Swapping side chains on a minibinder for a Spirochaetaceae oxidoreductase

The target is an SDR family NAD(P)-dependent oxidoreductase from Spirochaetaceae.

Target sequence: MNKTVLIIGSETLLGRKLIEVYLNSGCKVIAPVMTSQETMKESEKKNLLVIPWNRGSLVSAKTVYRESIRVFGTLDQAIIVNPELSSTPAFEDIDTEVMDELLNIYIHGTLYLIREILNYFKSKESGTLVFAETEKGLSPTAVLPSLISGSFHNTVEGLLLTDLEGLKSCAFTSRLTEMEDYAQFIRGILESDDPKINGEWLLFSEKKNLFQSLPILKRK

Starting binder: SNDDDLEEWEIFAPLVYMIELDEEQVKALKDEIVEELTEALGTDDFEVKINASGDGIVVSFYMDVKVRNEEEAEAIAEEAIDVIDEVVEKWMN

The predicted pose of the binder on its target:
């Protein structure tokens, strides 16, 4: 089935692999980017819409889903990859104005976008909200990256525990760094459309020749 | 009795494999998985589904169990996963 899918995090390898995987399956894809709009001519691919997104702007977050609807008519699924903050100076050396800007871009901006997408899905009483961690790392190497990653994780925890009134949600995390395989795992699980994944975390992990999720165990 | 100490757990395990199968092969694989699981688990009180796409398949295992704790439910799930993995690996070779 050809869905319209919003993929957030095109600046990450996982986000780029997800865009490739979904386009190859015949889906329509919206890929907001924080960089130049020079890709407008390159977005002449019929199924791909690349749009600018200023993470620190609520107006920009509203534009993201509105452009999806204007161009493709609907938005069925959103996959939000956790944001990656580039390296920063030592924590005690960061200018407080720079710190405020980073928090606005990476924490507030992520929250703005989630909120707008969720409101849209609720207004049409359908939609699947998906989150993906691009974990790698055992330990974060700096304070602000740790905070940003942790805020994403805990936001997802809160959303998965919330009754979203008929909407679907799930989250993915990984012990591996093979992002193409991880993207294929994510798409495979979502395409199976199994109701048991709703509200769950799915772990991408390597087995010998295979990829698997760990079992999900629920006490009745 | 000791049965009154049991807890009821739901097991769900979706497994992704990068193998391309047609409809008849999917049915044959499912039948073999069910047969091997029935033997290994000592019961047929479970469900297996296989969803196939052009890139691969997702084998999903579902079972309700009555066990003493989560660790016992996990052990049953891991045994089922190992059986499925062994069957699918033979098909991939």
């Amino acid at each position: 089935m050809n869905k319209t899918v919003l993929i957030i995090g095109s600046e990450t390898l996982l986000g780029r692999k997800l865009i490739e995987v979904y386009l190859n399956s015949g889906c329509k894809v919206i890929a907001p980017v924080m960089t130049s709009q020079e890709t407008m001519k390159e977005s002449e691919k019929k199924n791909l819409l690349v749009i600018p997104w200023n993470r620190g702007s609520l107006v920009s977050a509203k534009t993201v889903y509105r452009e999806s609807i204007r161009v493709f008519g609907t938005l069925d699924q959103a996959i939000i990859v956790n944001p990656e903050l580039s390296s920063t100076p030592a924590f005690e050396d960061i200018d407080t104005e720079v710190m405020d800007e980073l928090l606005n871009i990476y924490i507030h901006g992520t929250l703005y976008l989630i909120r707008e997408i969720l409101n849209y899905f609720k207004s049409k009483e359908s939609g699947t909200l998906v989150f993906a961690e691009t974990e790698k790392g055992l330990s974060p190497t700096a304070v602000l990256p740790s905070l940003i990653s942790g805020s994403f994780h805990n936001t997802v925890e809160g959303l998965l525990l919330t009754d979203l009134e008929g909407l679907k949600s799930c989250a993915f995390t990984s012990r591996l760094t093979e992002m193409e395989d991880y993207a294929q795992f994510i798409r495979g699980i979502l395409e199976s459309d199994d109701p048991k994944i709703n509200g769950e975390w799915l772990l991408f992990s390597e087995k010998k020749n295979l990829f698997q999720s760990l079992p999900i165990l629920k006490r009745k | 009795s000791n049965d009154d100490d049991l807890e009821e757990w739901e097991i769900f395990a979706p497994l992704v494999y990068m193998i391309e199968l047609d409809e008849e092969q999917v049915k044959a694989l499912k039948d073999e998985i069910v047969e091997e699981l029935t033997e290994a688990l000592g019961t047929d009180d479970f469900e297996v589904k296989i969803n196939a796409s052009g890139d691969g398949i997702v084998v999903s295992f579902y079972m309700d169990v009555k066990v003493r704790n989560e660790e016992e439910a996990e052990a049953i799930a891991e045994e089922a996963i190992d059986v499925i993995d062994e069957v699918v690996e033979k098909w991939m070779n």

All structures and outcomes here are computed predictions, untested by experiment.

The first step is P14W, in the binder's first strand. P14 rests against target I189 and S213 and makes a backbone hydrogen bond with S213. Introducing P14W lowers the binder's predicted affinity. The tryptophan reaches target D194, K196, I197, L202 and I216, but binder F12 loses D194 and I197, and binder E10 loses its salt bridge to K196. The big ring probably crowds its neighbors. The starting design remains the incumbent, the best so far and the base for the next step.

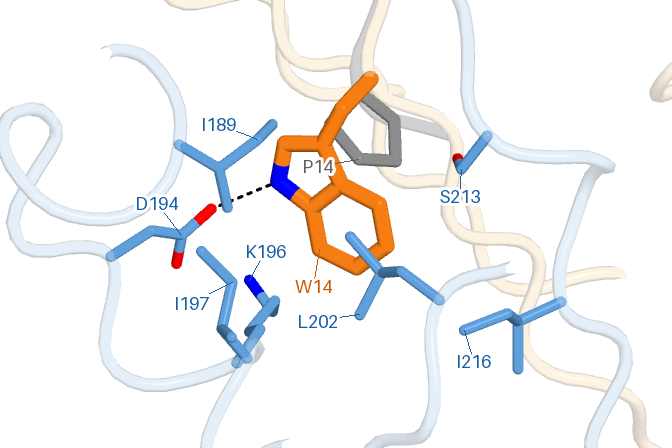
P14W near target I189, K196, I197 and S213, with the old side chain gray, the new one orange and target residues blue. The close-ups each come from a single predicted structure, whose polar contacts are dashed; the description keeps to bonds found in a majority of the models.

Next comes L15M+N51F. Binder L15 touches target Q212, and N51, on the second strand, touches target S192. With both swaps in place, the binder is predicted to outbind the incumbent. M15 shifts to target L210, F51 covers target E191 as well as S192, and binder V16 and M18 meet target F211. Broader packing may explain the gain, and both swaps carry forward.

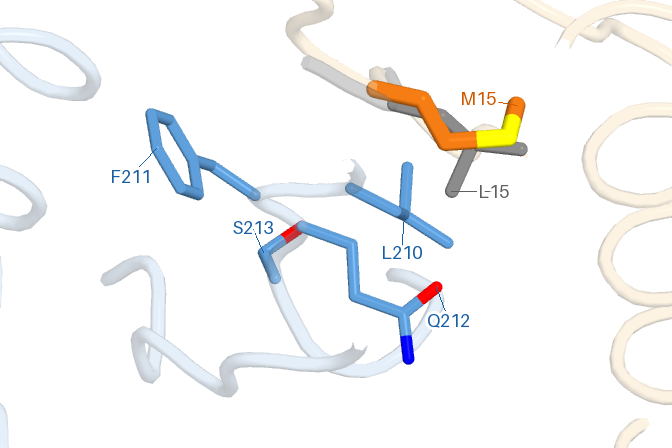
L15M beside target L210, F211, Q212 and S213.

Step three is E10R+Y17W+E78D. Binder E10 pairs with target K196, Y17 lies against target N209 and L210, and E78 grazes target P215. With these swaps, modelled binding weakens. W17 keeps L210 and D78 changes little, but R10 puts a positive charge near target K196 and K220. Repulsion is a likely contributor.

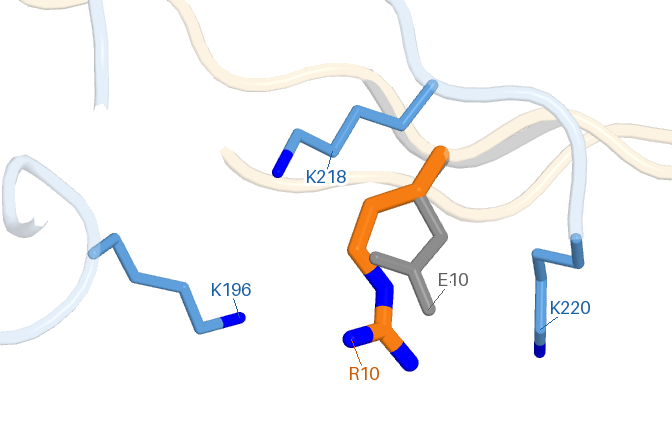
E10R among target K196, K218 and K220.

W9E+E70F changes two binder residues that touch target L217, with W9 also lying along target K218 and R219. Introducing the pair sharply lowers predicted affinity. The binder can no longer be placed reliably, so its new contacts are unknown. Losing tryptophan's broad surface could be costly, though either swap may be responsible.

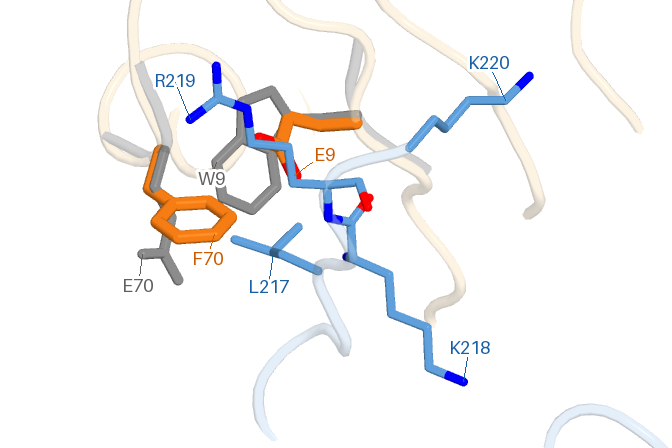
W9E+E70F laid onto the earlier design's pose, near target L217, K218 and R219.

M63S alters a third-strand residue that has no lasting contact with the target. With M63S in place, the binder is expected to underperform the incumbent. Serine makes no lasting contact either, so the interface offers no explanation.

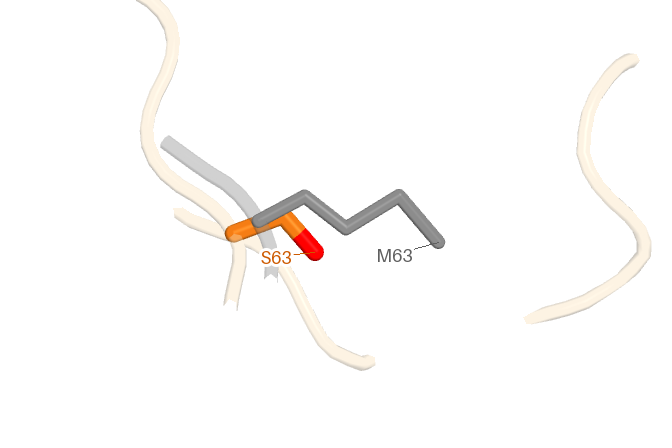
M63S, with no target residue close enough to draw.

Step six is E10D+F12W+F51R. Binder E10 pairs with target K196, F12 nestles among target D194, K196, I197 and I216, and F51 covers target E191 and S192. With this trio, predicted binding weakens. D10 keeps the salt bridge but slips off target K220, W12 adds target L202, and R51 gives up E191 while hydrogen bonding to the S192 backbone. The lost packing may outweigh the additions.

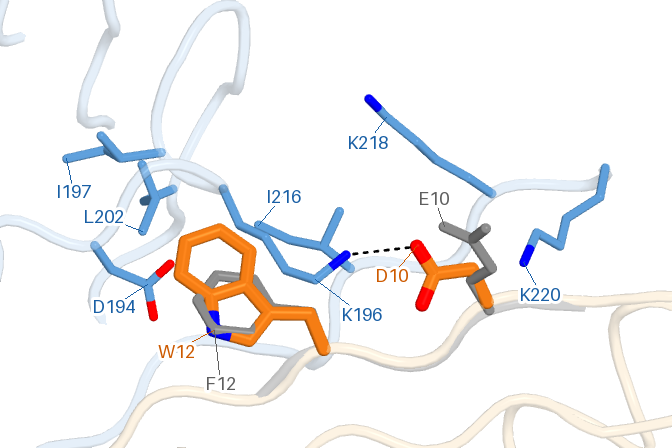
F12W and E10D near target K196, I197, L202 and K220.

F12W+M18L combines the same ring enlargement with a swap at binder M18, a loop residue touching target Q184 and F211. Introducing them lowers computed affinity. W12 touches the same residues F12 did, while L18 loses Q184. The larger ring seems to add little, and leucine may lack methionine's reach.

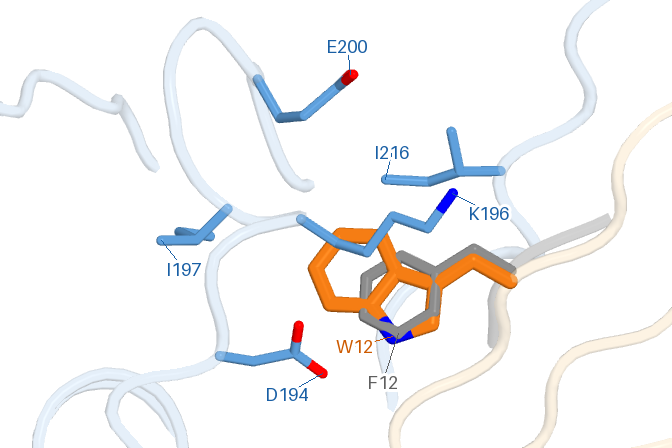
F12W beside target D194, K196, I197 and I216.

In F12L+D85E+E89K, a swap at F12 joins two on the binder's second helix, where D85 leans on target L210 and E89 brushes target K208 and N209. With these in place, the binder is predicted to fall far short of the incumbent. L12 loses target D194, both helix positions have little or no contact, and binder E10 loses its salt bridge. Leucine may underfill the site, and K89 may suit this lysine-rich stretch of target poorly.

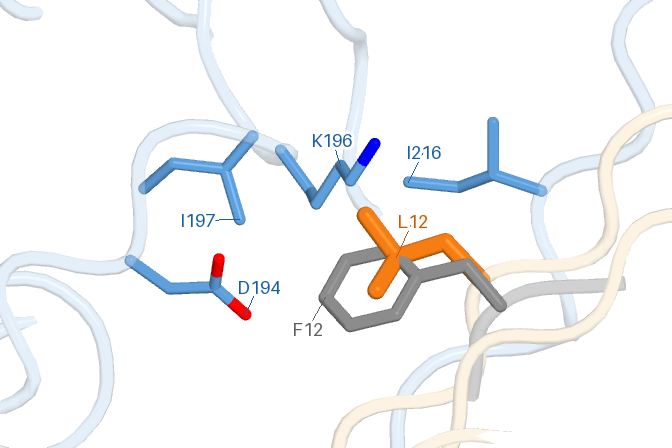
F12L near target D194, K196, I197 and I216.

Step nine is F12A+V58K+I81Q. Besides F12 in its site by target I197, this involves binder V58, against target G188 and S192, and binder I81, against target P215. With these swaps, predicted binding weakens greatly, and no dependable bound arrangement emerges. Stripping away so much nonpolar packing is a plausible cause, but the swaps cannot be separated.

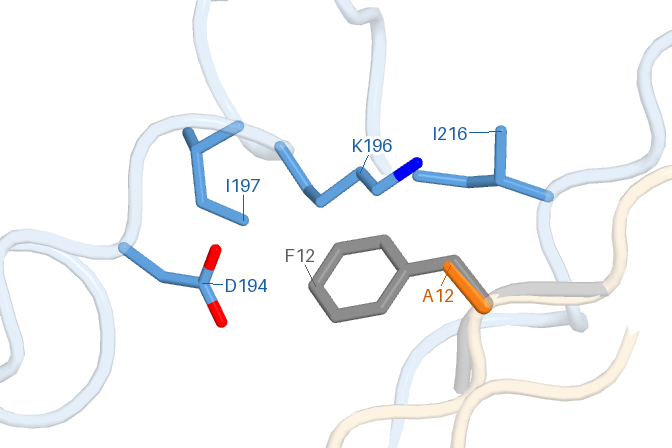
F12A laid onto the earlier design's pose, by target D194, K196, I197 and I216.

E7D+E10Q+E89Q edits three binder glutamates. E7 pairs with target R219, E10 pairs with target K196, and E89 skims target K208 and N209. Introducing the set lowers modelled affinity. D7 keeps its salt bridge and Q89 stays peripheral, but neutral Q10 loses K196, and binder E8 replaces D64 as the charge partner of target K220. The missing charge at position 10 may matter.

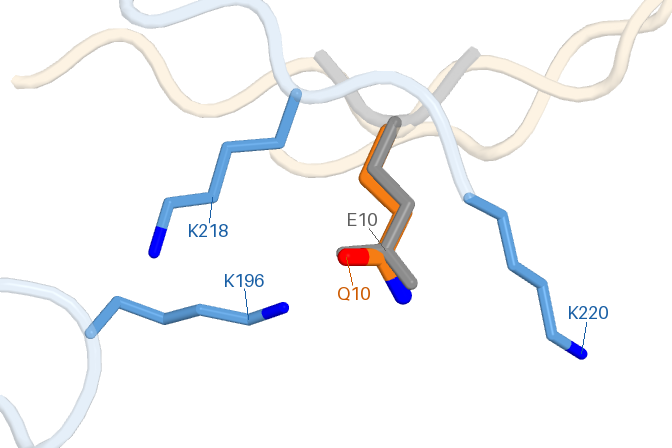
E10Q beside target K196, K218 and K220.

F12L+A73I revisits F12 and its contacts around target I197, along with binder A73, which only just reaches target L217. With both in place, the binder trails the incumbent by a wide predicted margin. I73 settles against L217 as binder E74 loses it, and L12 lets go of target D194 and I197. Again, leucine seems a poor substitute for the flat ring.

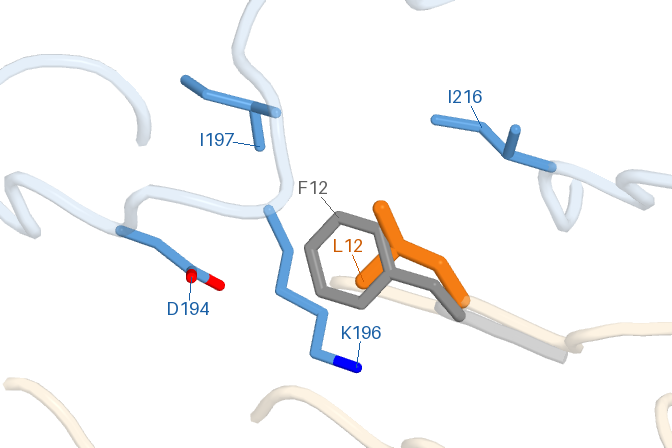
F12L with target D194, K196, I197 and I216.

F51N restores the starting residue where binder F51 covers target E191 and S192. With F51N, computed binding weakens. Asparagine only grazes S192. This single swap isolates position 51 and supports a real role for phenylalanine in the earlier predicted gain, probably through covering the target helix.

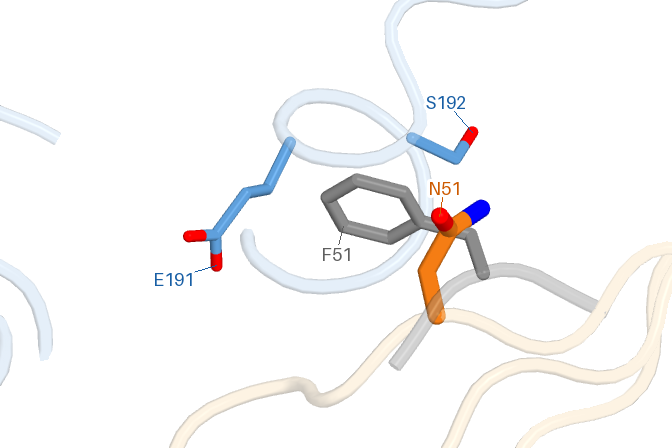
F51N beside target E191 and S192.

Step thirteen is E7I. Binder E7 both lies against target R219 and forms a salt bridge with it. Introducing E7I keeps predicted affinity about the same. Isoleucine retains the packing without the charge, while binder E8 gains a salt bridge to target K220, perhaps compensating. The swap is not kept, so the incumbent still carries just L15M+N51F.

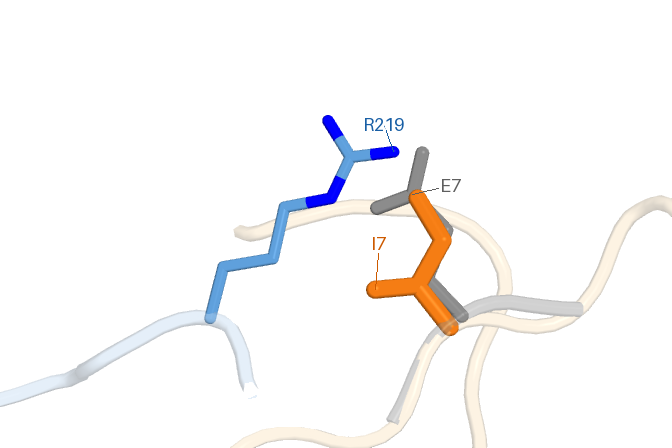
E7I beside target R219.

G56M+M63S+E79K changes three binder residues that have no persistent target contact. With them in place, the binder is expected to outbind the incumbent. M56, on the third strand, now lies across target R187, G188 and E191, while S63 and K79 stay off the interface. The new packing is the likeliest reason, since M63S alone fared worse, but G56M is not tested by itself. All three carry forward.

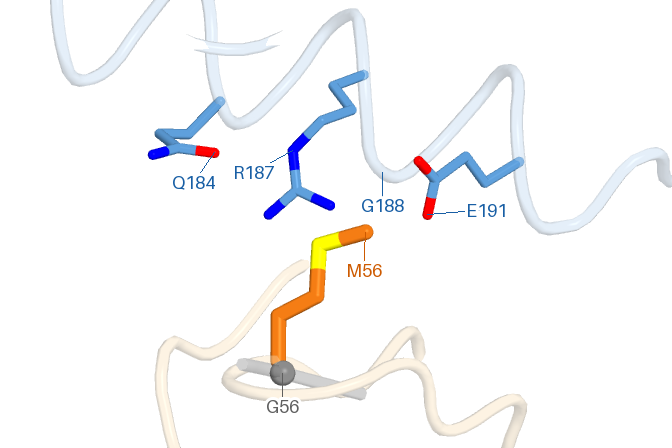
G56M near target Q184, R187, G188 and E191.

E89D shortens a binder side chain that now just brushes target K208. With E89D, predicted binding holds steady. Aspartate hydrogen bonds to target N209, but a polar bond at the edge may gain little over bonding to water. The incumbent keeps E89.

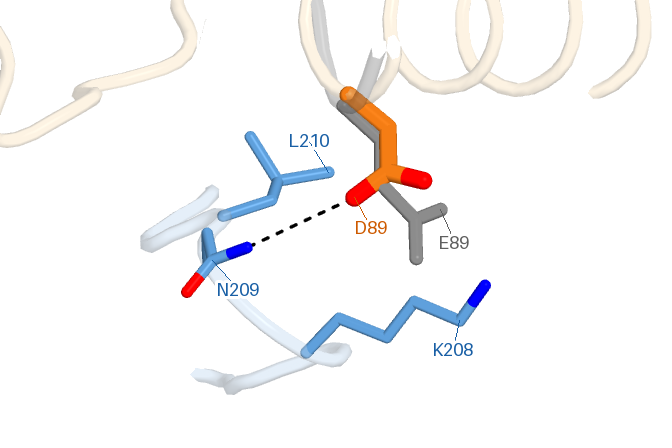
E89D near target K208, N209 and L210.

Step sixteen applies E7I to the current incumbent, where binder E7 still pairs with target R219. Introducing E7I raises predicted affinity, and the swap is kept. I7 again rests on R219 without a salt bridge, and binder E70 and A73 now meet target L217. That packing may help, though the contacts do not show why the same swap behaves differently here.

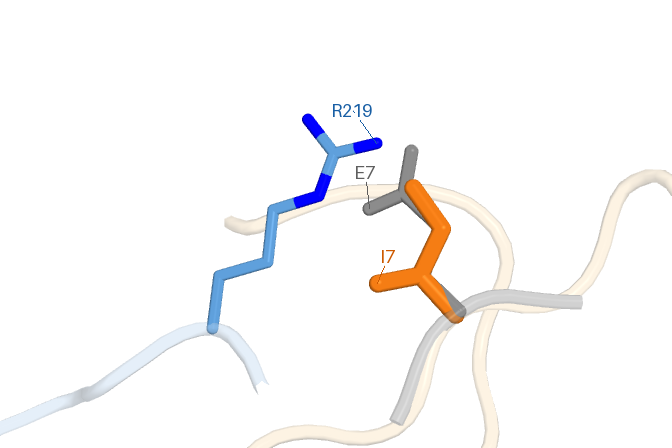
E7I next to target R219.

The best design overall carries E7I+L15M+N51F+G56M+M63S+E79K. It is predicted to bind far better than the start, with a confidently modelled interface.

Final binder: SNDDDLIEWEIFAPMVYMIELDEEQVKALKDEIVEELTEALGTDDFEVKIFASGDMIVVSFYSDVKVRNEEEAEAIAEKAIDVIDEVVEKWMN

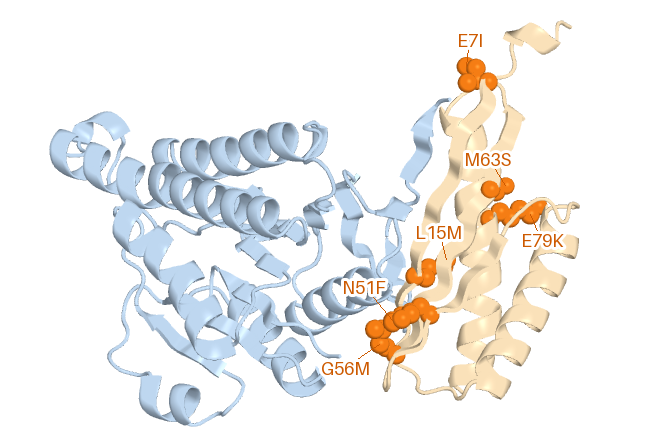
The final complex, with the target pale blue, the binder pale orange and side chains that differ from the start as orange spheres.

For this target, the predictions favor a binder strand that makes backbone hydrogen bonds along target F211 to K220, through binder positions 8, 10, 12, 14 and 16. On that strand they favor tryptophan at 9 against target L217 to R219, glutamate at 10 between target K196 and K220, phenylalanine at 12 beside target I197 and I216, and compact proline at 14. The preferences at 9, 10 and 12 are inferred from combined swaps.

They also favor nonpolar cover for the target helix from R187 to S192, supplied by binder F51, V58 and probably M56. Binder position 7 needs no charge and accepts isoleucine, while position 89 takes either acidic residue.

The predictions argue against a positive charge at binder position 10, a smaller or larger residue at 12, tryptophan at 14, and charged or polar replacements for the nonpolar packing residues. Added bulk looks most promising where it covers free target surface without displacing a neighbor.